# Recognizing a surface of loops and short helices on a DUF952 protein

A surface that mixes exposed hydrophobic groups with charges poses a double problem: a binder must cover the former without leaving the latter short of water or partners. The site considered here, on a DUF952 domain-containing protein from Eubacterium, spreads such a mixture over loops, short helices and a strand.

The target, possibly a single domain of the protein: MFIIHSLKESDWNECKDKKYYGDFSINKFGFIHCSEISTYQWVAPNFKNETEKMVLLVIDTDKLENKVVWEDLRNCGVKYPHIYGLLNISAVVDVVLHLWSDDKEWIVNEELLKYNNES

The starting 68-residue minibinder: GLSPKEIEERRLEAYAAVDAERADERIAITAKYQGLGEDSPEMQKARSEFLARFRKDAAKTGYKVSEN

Predicted starting complex, target first:
Amino acid sequence: MFIIHSLKESDWNECKDKKYYGDFSINKFGFIHCSEISTYQWVAPNFKNETEKMVLLVIDTDKLENKVVWEDLRNCGVKYPHIYGLLNISAVVDVVLHLWSDDKEWIVNEELLKYNNES
Amino acid sequence: GLSPKEIEERRLEAYAAVDAERADERIAITAKYQGLGEDSPEMQKARSEFLARFRKDAAKTGYKVSEN
Repeated sequence: MFIIHSLKESDWNECKDKKYYGDFSINKFGFIHCSEISTYQWVAPNFKNETEKMVLLVIDTDKLENKVVWEDLRNCGVKYPHIYGLLNISAVVDVVLHLWSDDKEWIVNEELLKYNNES
Repeated sequence: GLSPKEIEERRLEAYAAVDAERADERIAITAKYQGLGEDSPEMQKARSEFLARFRKDAAKTGYKVSEN
């Protein structure tokens, strides 16, 4: 199945040619934060004040070297996938632009539509 | 010698190997304190204590982190 992770485009450009990503996140949080495409609308507002371009990594969970656990750490009724370890870059199958409306609301990039998690 | 890029890549590979052995403990810590919320002082303290033990264990295995 596919999950997504948002980051600054500059941070992606620094790691895209490496083998692993995310040691800062693991040290700080114990995991790497992800979402499903259907739930990212609840995550996107956390980045509304970001002035740099952002991208979304499309991650194939079947290619991950480390465990993914769906957890609701905010007690909001939504479970989010968390990667407990470094992200092997080889699991990133696509990178799409994080789109914003003029009002700083997230717009689903049409390039994400091919990564539907239906059977 | 190794280039700076190769040194950093080897560092991340060594980190990945040691961290993979600790993943279940990170999962258990998160599960124990999740009812208090991700930003709770209890969760933050548990993560900080885990990180201190992780770094000590990594040093025992001969993995060294560049100061740069």

The binder's first helix runs from target Lys19 and Tyr20 past Tyr84 to Leu73, while its second lies against target Asn27 and Phe29. Every structure and every change in binding described here comes from computation, not experiment. Each variant is compared with its parent, the best design up to that point.

## The two helices

The first variant combines R26F, Q34E and G35A, all in the first helix, and its predicted binding is much stronger. Phe26 lies against target Gly30 and Tyr84, as the arginine did, and also reaches Phe29, a patch that plausibly suits an uncharged ring. Glu34 keeps the glutamine's contact with target Leu73 and hydrogen-bonds to the Asp72 backbone, despite the like charge of Glu71 nearby. Ala35 just grazes target Asn75. The gain belongs to the three together, and this variant becomes the parent.

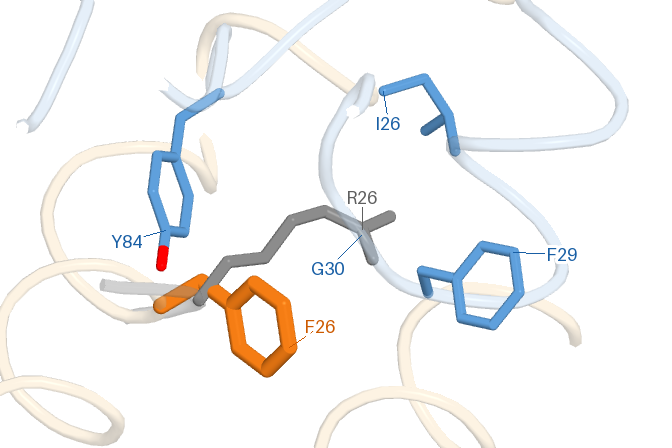
R26F beside target Ile26, Phe29, Gly30 and Tyr84, with the old side chain gray, the new one orange and target residues blue. Throughout, dashed lines are the polar contacts of just the one model drawn; a bond that most other predictions lack is treated as absent in the text.

In the second helix, L51I with F54Y comes out far behind in the prediction. Position 51 still touches target Phe29 and position 54 target Ile26, although binder Tyr15 loses its hydrogen bond to the target Asp23 backbone. These modest changes do not explain so large a loss.

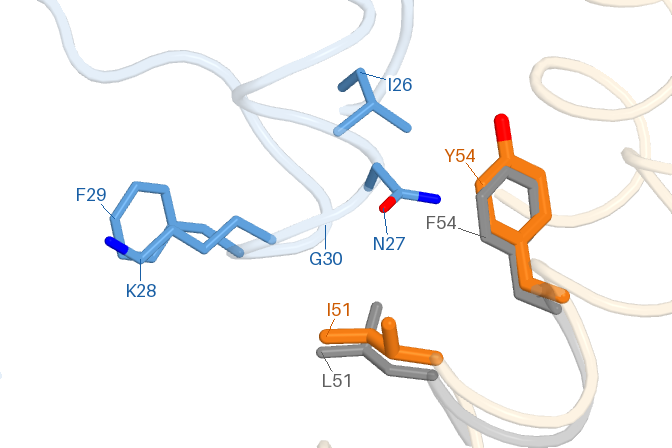
L51I and F54Y near target Ile26, Asn27, Lys28, Phe29 and Gly30.

T30Y and E34N, in the first helix, are computed to be highly unfavorable, and no reliable binding pose emerges. Both original residues rest on target Leu73, where a tyrosine may be too bulky to replace threonine.

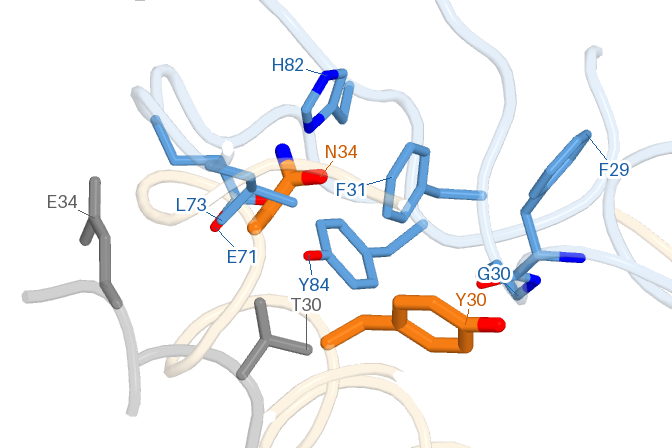
T30Y and E34N laid onto the parent's pose, near target Phe29, Glu71, Leu73 and Tyr84.

With Y15R in the first helix and F54W in the second, predicted binding is much weaker. Arg15 stays against target Asp23 and Leu86, adds Ile26, and trades the backbone hydrogen bond for one to Asn27. Trp54 extends from target Ile26 to Gly30. Meanwhile binder Asp19 loses target Gly85 and Leu86, and binder Tyr63 its bond to Asp23, suggesting that the larger side chains displace their neighbors.

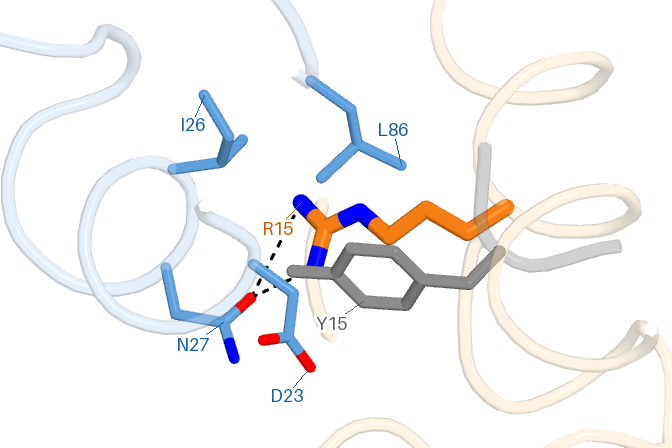
Y15R with target Asp23, Ile26, Asn27 and Leu86.

## Contacts along the first helix and the flanking loops

The first-helix pair L12F and D24T falls far behind in the prediction, leaving the binder's placement uncertain. In the parent, Leu12 sits on target Tyr20 and Asp24 forms a salt bridge with target Lys67. Threonine cannot supply that charge, and the ring may fit poorly.

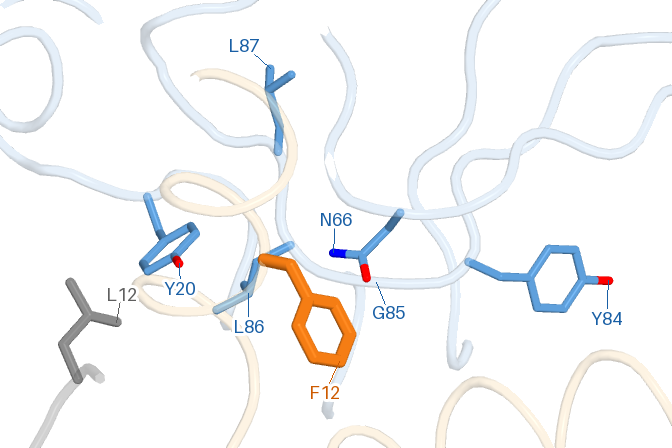
L12F superimposed on the parent's pose, near target Tyr20, Tyr84 and Leu86.

E34Y and A35T, joined by V65Q in the C-terminal loop, are computed to be very unfavorable. The mutations replace Glu34 beside target Glu71 to Leu73, Ala35 near Asn75, and Val65 against Asp23 and Asn27. Without a dependable model of the complex, the cause stays open.

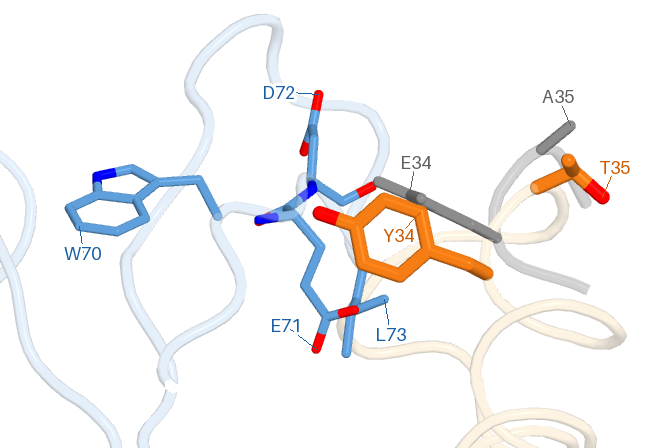
E34Y and A35T laid onto the parent's pose, beside target Trp70, Glu71, Asp72 and Leu73.

Predicted binding drops sharply with A16R in the first helix and Y63R in the C-terminal loop, and the pose is unresolved. Ala16 lay against target Tyr20, perhaps with little room to spare. Tyr63 both covered and hydrogen-bonded to target Asp23, a role that opposite charge alone may not fill.

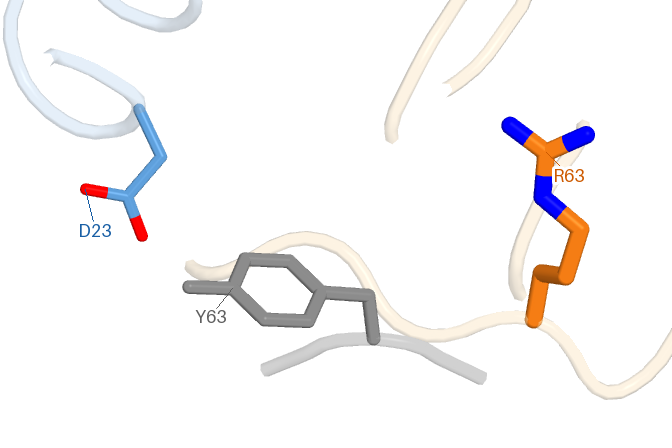
Y63R placed on the parent's pose, next to target Asp23.

D24R and L51V, one in each helix, come out far behind in the prediction, also without a trustworthy pose. Arginine would put a positive charge where aspartate paired with target Lys67. Valine shortens the side chain touching target Phe29 and is less suited to a helix.

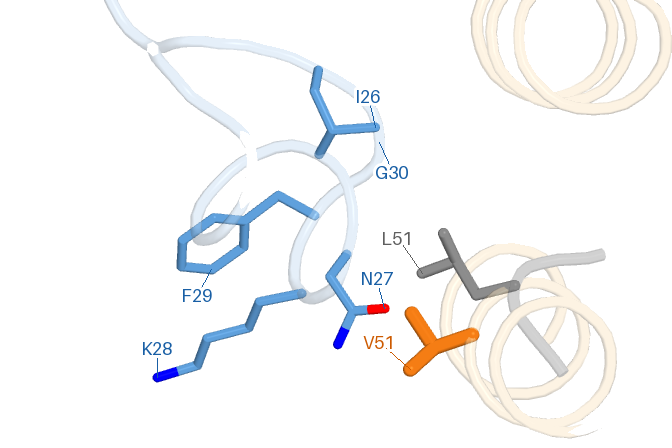
L51V overlaid on the parent's pose, near target Ile26, Lys28 and Phe29.

## The face toward target Asp23, Tyr84 and Leu86

D19A in the first helix and F50L in the second are computed to be favorable. Asp19 touched target Gly85 and hydrogen-bonded to the Leu86 backbone, whereas alanine merely brushes target Ile26. Position 50 has no steady target contact either way. Binder Leu12 gains target Lys18 and Ala16 gains Leu86, while Phe26 and Leu51 leave Phe29, and Arg47 swaps its hydrogen bond to that residue for packing. Removing a partly buried charge may let the helix settle, though neither mutation is tested alone. This variant is the new parent.

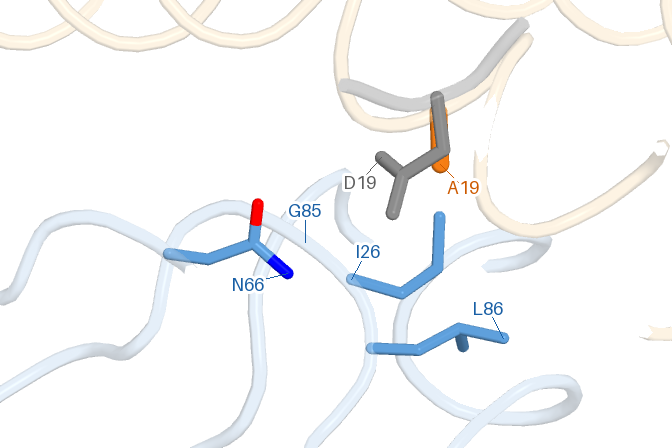
D19A among target Ile26, Asn66, Gly85 and Leu86.

Y15F and A35R in the first helix, with E67D in the tail, leave predicted binding about the same, so the parent stays. Phe15 gives up the hydrogen bond but still covers target Asp23 and Leu86, suggesting that the ring matters more than the hydroxyl. Position 35 keeps a backbone bond to target Asn75, and position 67 still only skims target Phe24. Binder Glu8 loses its salt bridge to target Lys18.

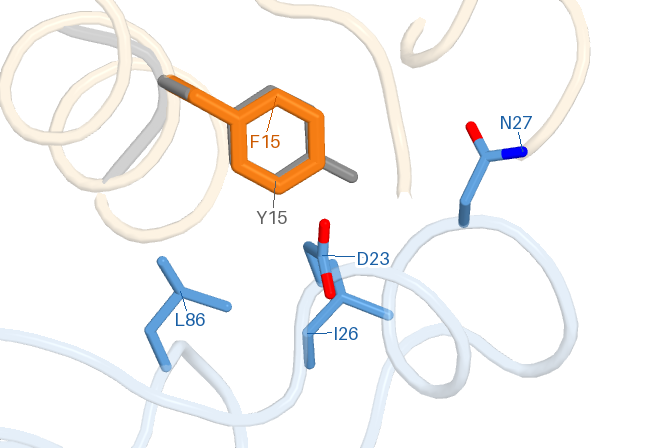
Y15F with target Asp23, Ile26, Asn27 and Leu86.

The first-helix mutations L12E and F26K are computed to be strongly unfavorable and yield no credible pose. Leu12 lay on target Lys18 and Tyr20, and Phe26 on Gly30 and Tyr84. Burying charges against these aromatic patches would probably be costly.

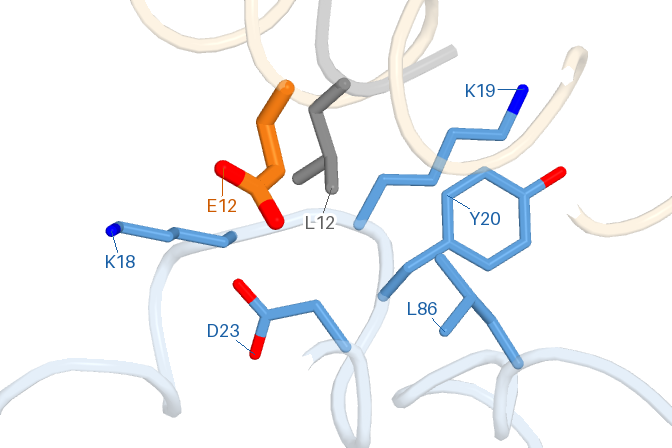
L12E laid onto the parent's pose, near target Lys18, Lys19, Tyr20, Asp23 and Leu86.

Y15K with F54P, spanning both helices, makes predicted binding far weaker. Lys15 still touches target Leu86 and replaces the tyrosine's hydrogen bond with a salt bridge to Asp23. Pro54 loses target Ile26 and probably distorts the second helix, which could mask any effect of the lysine.

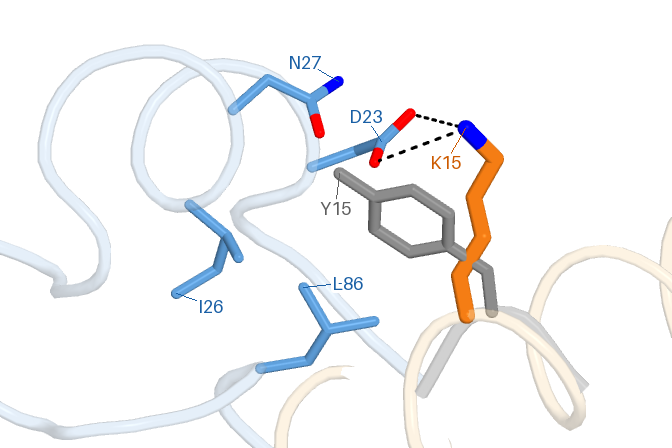
Y15K with target Asp23, Ile26, Asn27 and Leu86.

Three first-helix mutations, A20I, A31Y and A35F, put the variant far behind in the prediction. Ile20 presses more closely on target Asn66, but Tyr31 loses the alanine's faint touch on Glu71, and Phe35 the backbone bond to Asn75. Binder Glu34 also loses its hold on target Glu71, Asp72 and Leu73, as though the added bulk lifts this end of the helix.

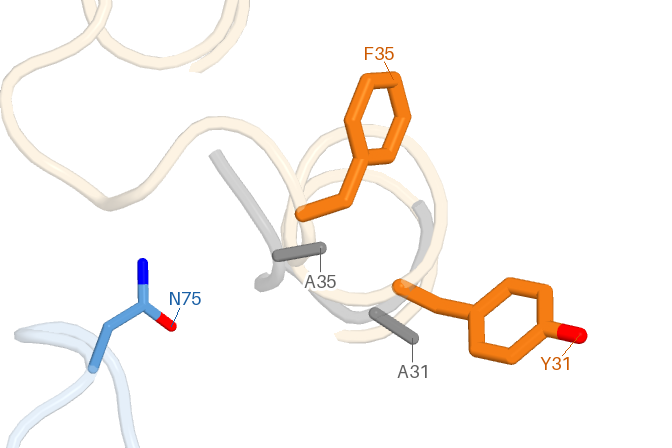
A35F and A31Y with target Asn75.

F26R, restoring the original first-helix residue, and S66N in the tail are computed to be unfavorable. Arg26 keeps target Gly30 and Tyr84 and adds a hydrogen bond to the Gly30 backbone. Binder Asn66 retains the serine's backbone bond to target Asp23 but not its side-chain bond. The result fits a preference for phenylalanine at position 26 without isolating it.

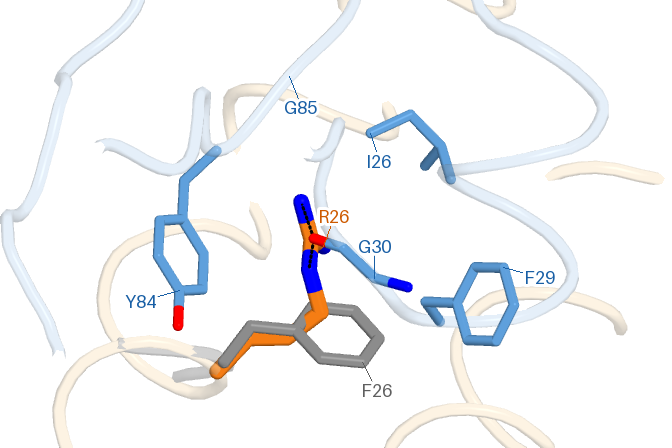
F26R beside target Ile26, Phe29, Gly30, Tyr84 and Gly85.

## The margins at target Leu73 and Asn66

E34S and A35G, at the end of the first helix, come out level with the parent in the prediction and are not kept. Ser34 only grazes target Asp72, Leu73 and Asn75, and Gly35 loses the backbone bond to Asn75. The parent's closer contacts here appear to contribute little.

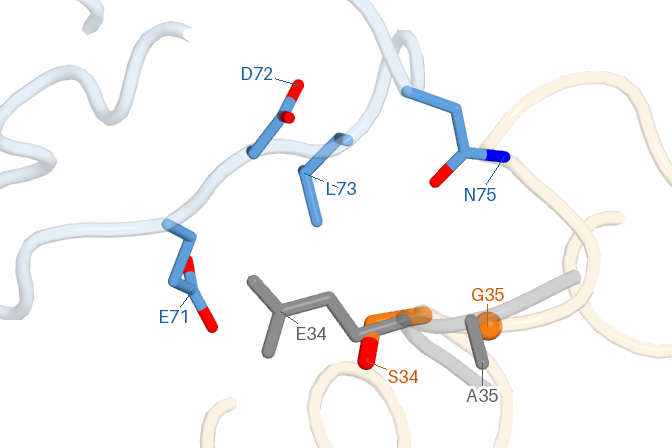
E34S and A35G near target Glu71, Asp72, Leu73 and Asn75.

E34Q, with M43F in the second helix, is computed to be roughly neutral, and the parent again stands. Gln34 gives up the bond to target Asp72 and touches that loop only lightly, while Phe43 meets Leu73 more fully than methionine did. Binder Thr30 gains a hydrogen bond to target Tyr84. The changes may cancel, or each may matter little.

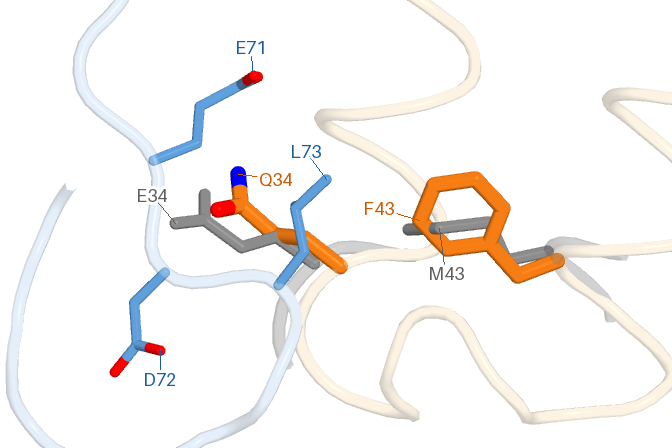
E34Q and M43F near target Glu71, Asp72 and Leu73.

For A20Q and A35Y in the first helix, plus Y63N in the C-terminal loop, predicted binding is much weaker. Gln20 reaches beyond the alanine to hydrogen-bond with target Asn66 and the Glu65 backbone, but Tyr35 loses the bond to Asn75. Asn63 no longer holds target Asp23, and binder Val65 leaves Asp23 and Asn27. The new bonds apparently cannot make up for these losses.

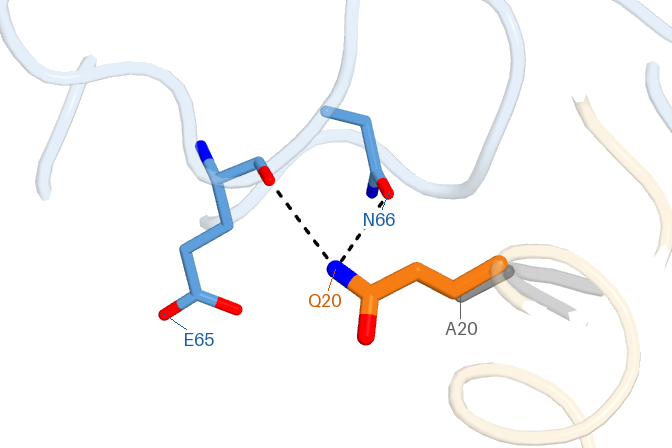
A20Q with target Glu65 and Asn66.

## The assembled interface

The best design carries D19A, R26F, Q34E, G35A and F50L. It comes out far ahead of the start in the prediction, with a confidently modelled interface.

Its sequence: GLSPKEIEERRLEAYAAVAAERADEFIAITAKYEALGEDSPEMQKARSELLARFRKDAAKTGYKVSEN

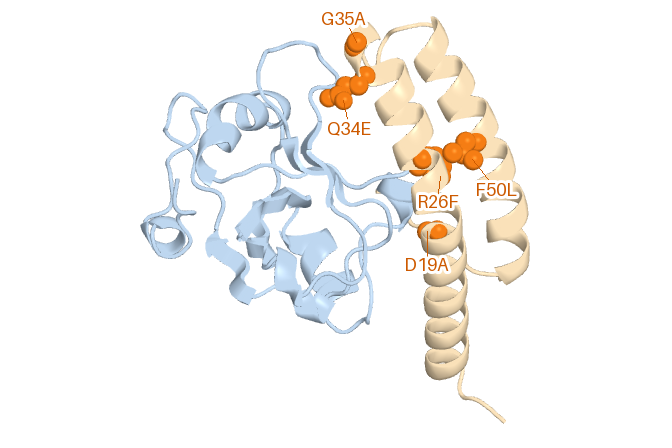
The final complex, with the target pale blue, the binder pale orange and side chains that differ from the start as orange spheres.

Because the mutations came in groups, preferences at single positions are inferences. The predictions favor a largely nonpolar first-helix face: Leu12 and a small Ala16 on target Tyr20, tyrosine or phenylalanine at 15 over target Asp23 and Leu86, alanine at 19, Phe26 and Ile27 on target Tyr84, and a compact Thr30 on target Leu73. They also favor keeping Asp24 opposite target Lys67, Leu51 and Phe54 against the target's Ile26 to Phe29 segment, and Tyr63, Val65 and Ser66 around target Asp23. Position 34 tolerates glutamate, glutamine or serine.

The predictions argue against charges at binder positions 12, 15, 16 and 26, larger residues at 20, aromatic rings at 30, 31 and 35, and proline in the second helix. On this surface, they favor preserving close packing over adding hydrogen bonds or salt bridges at its expense.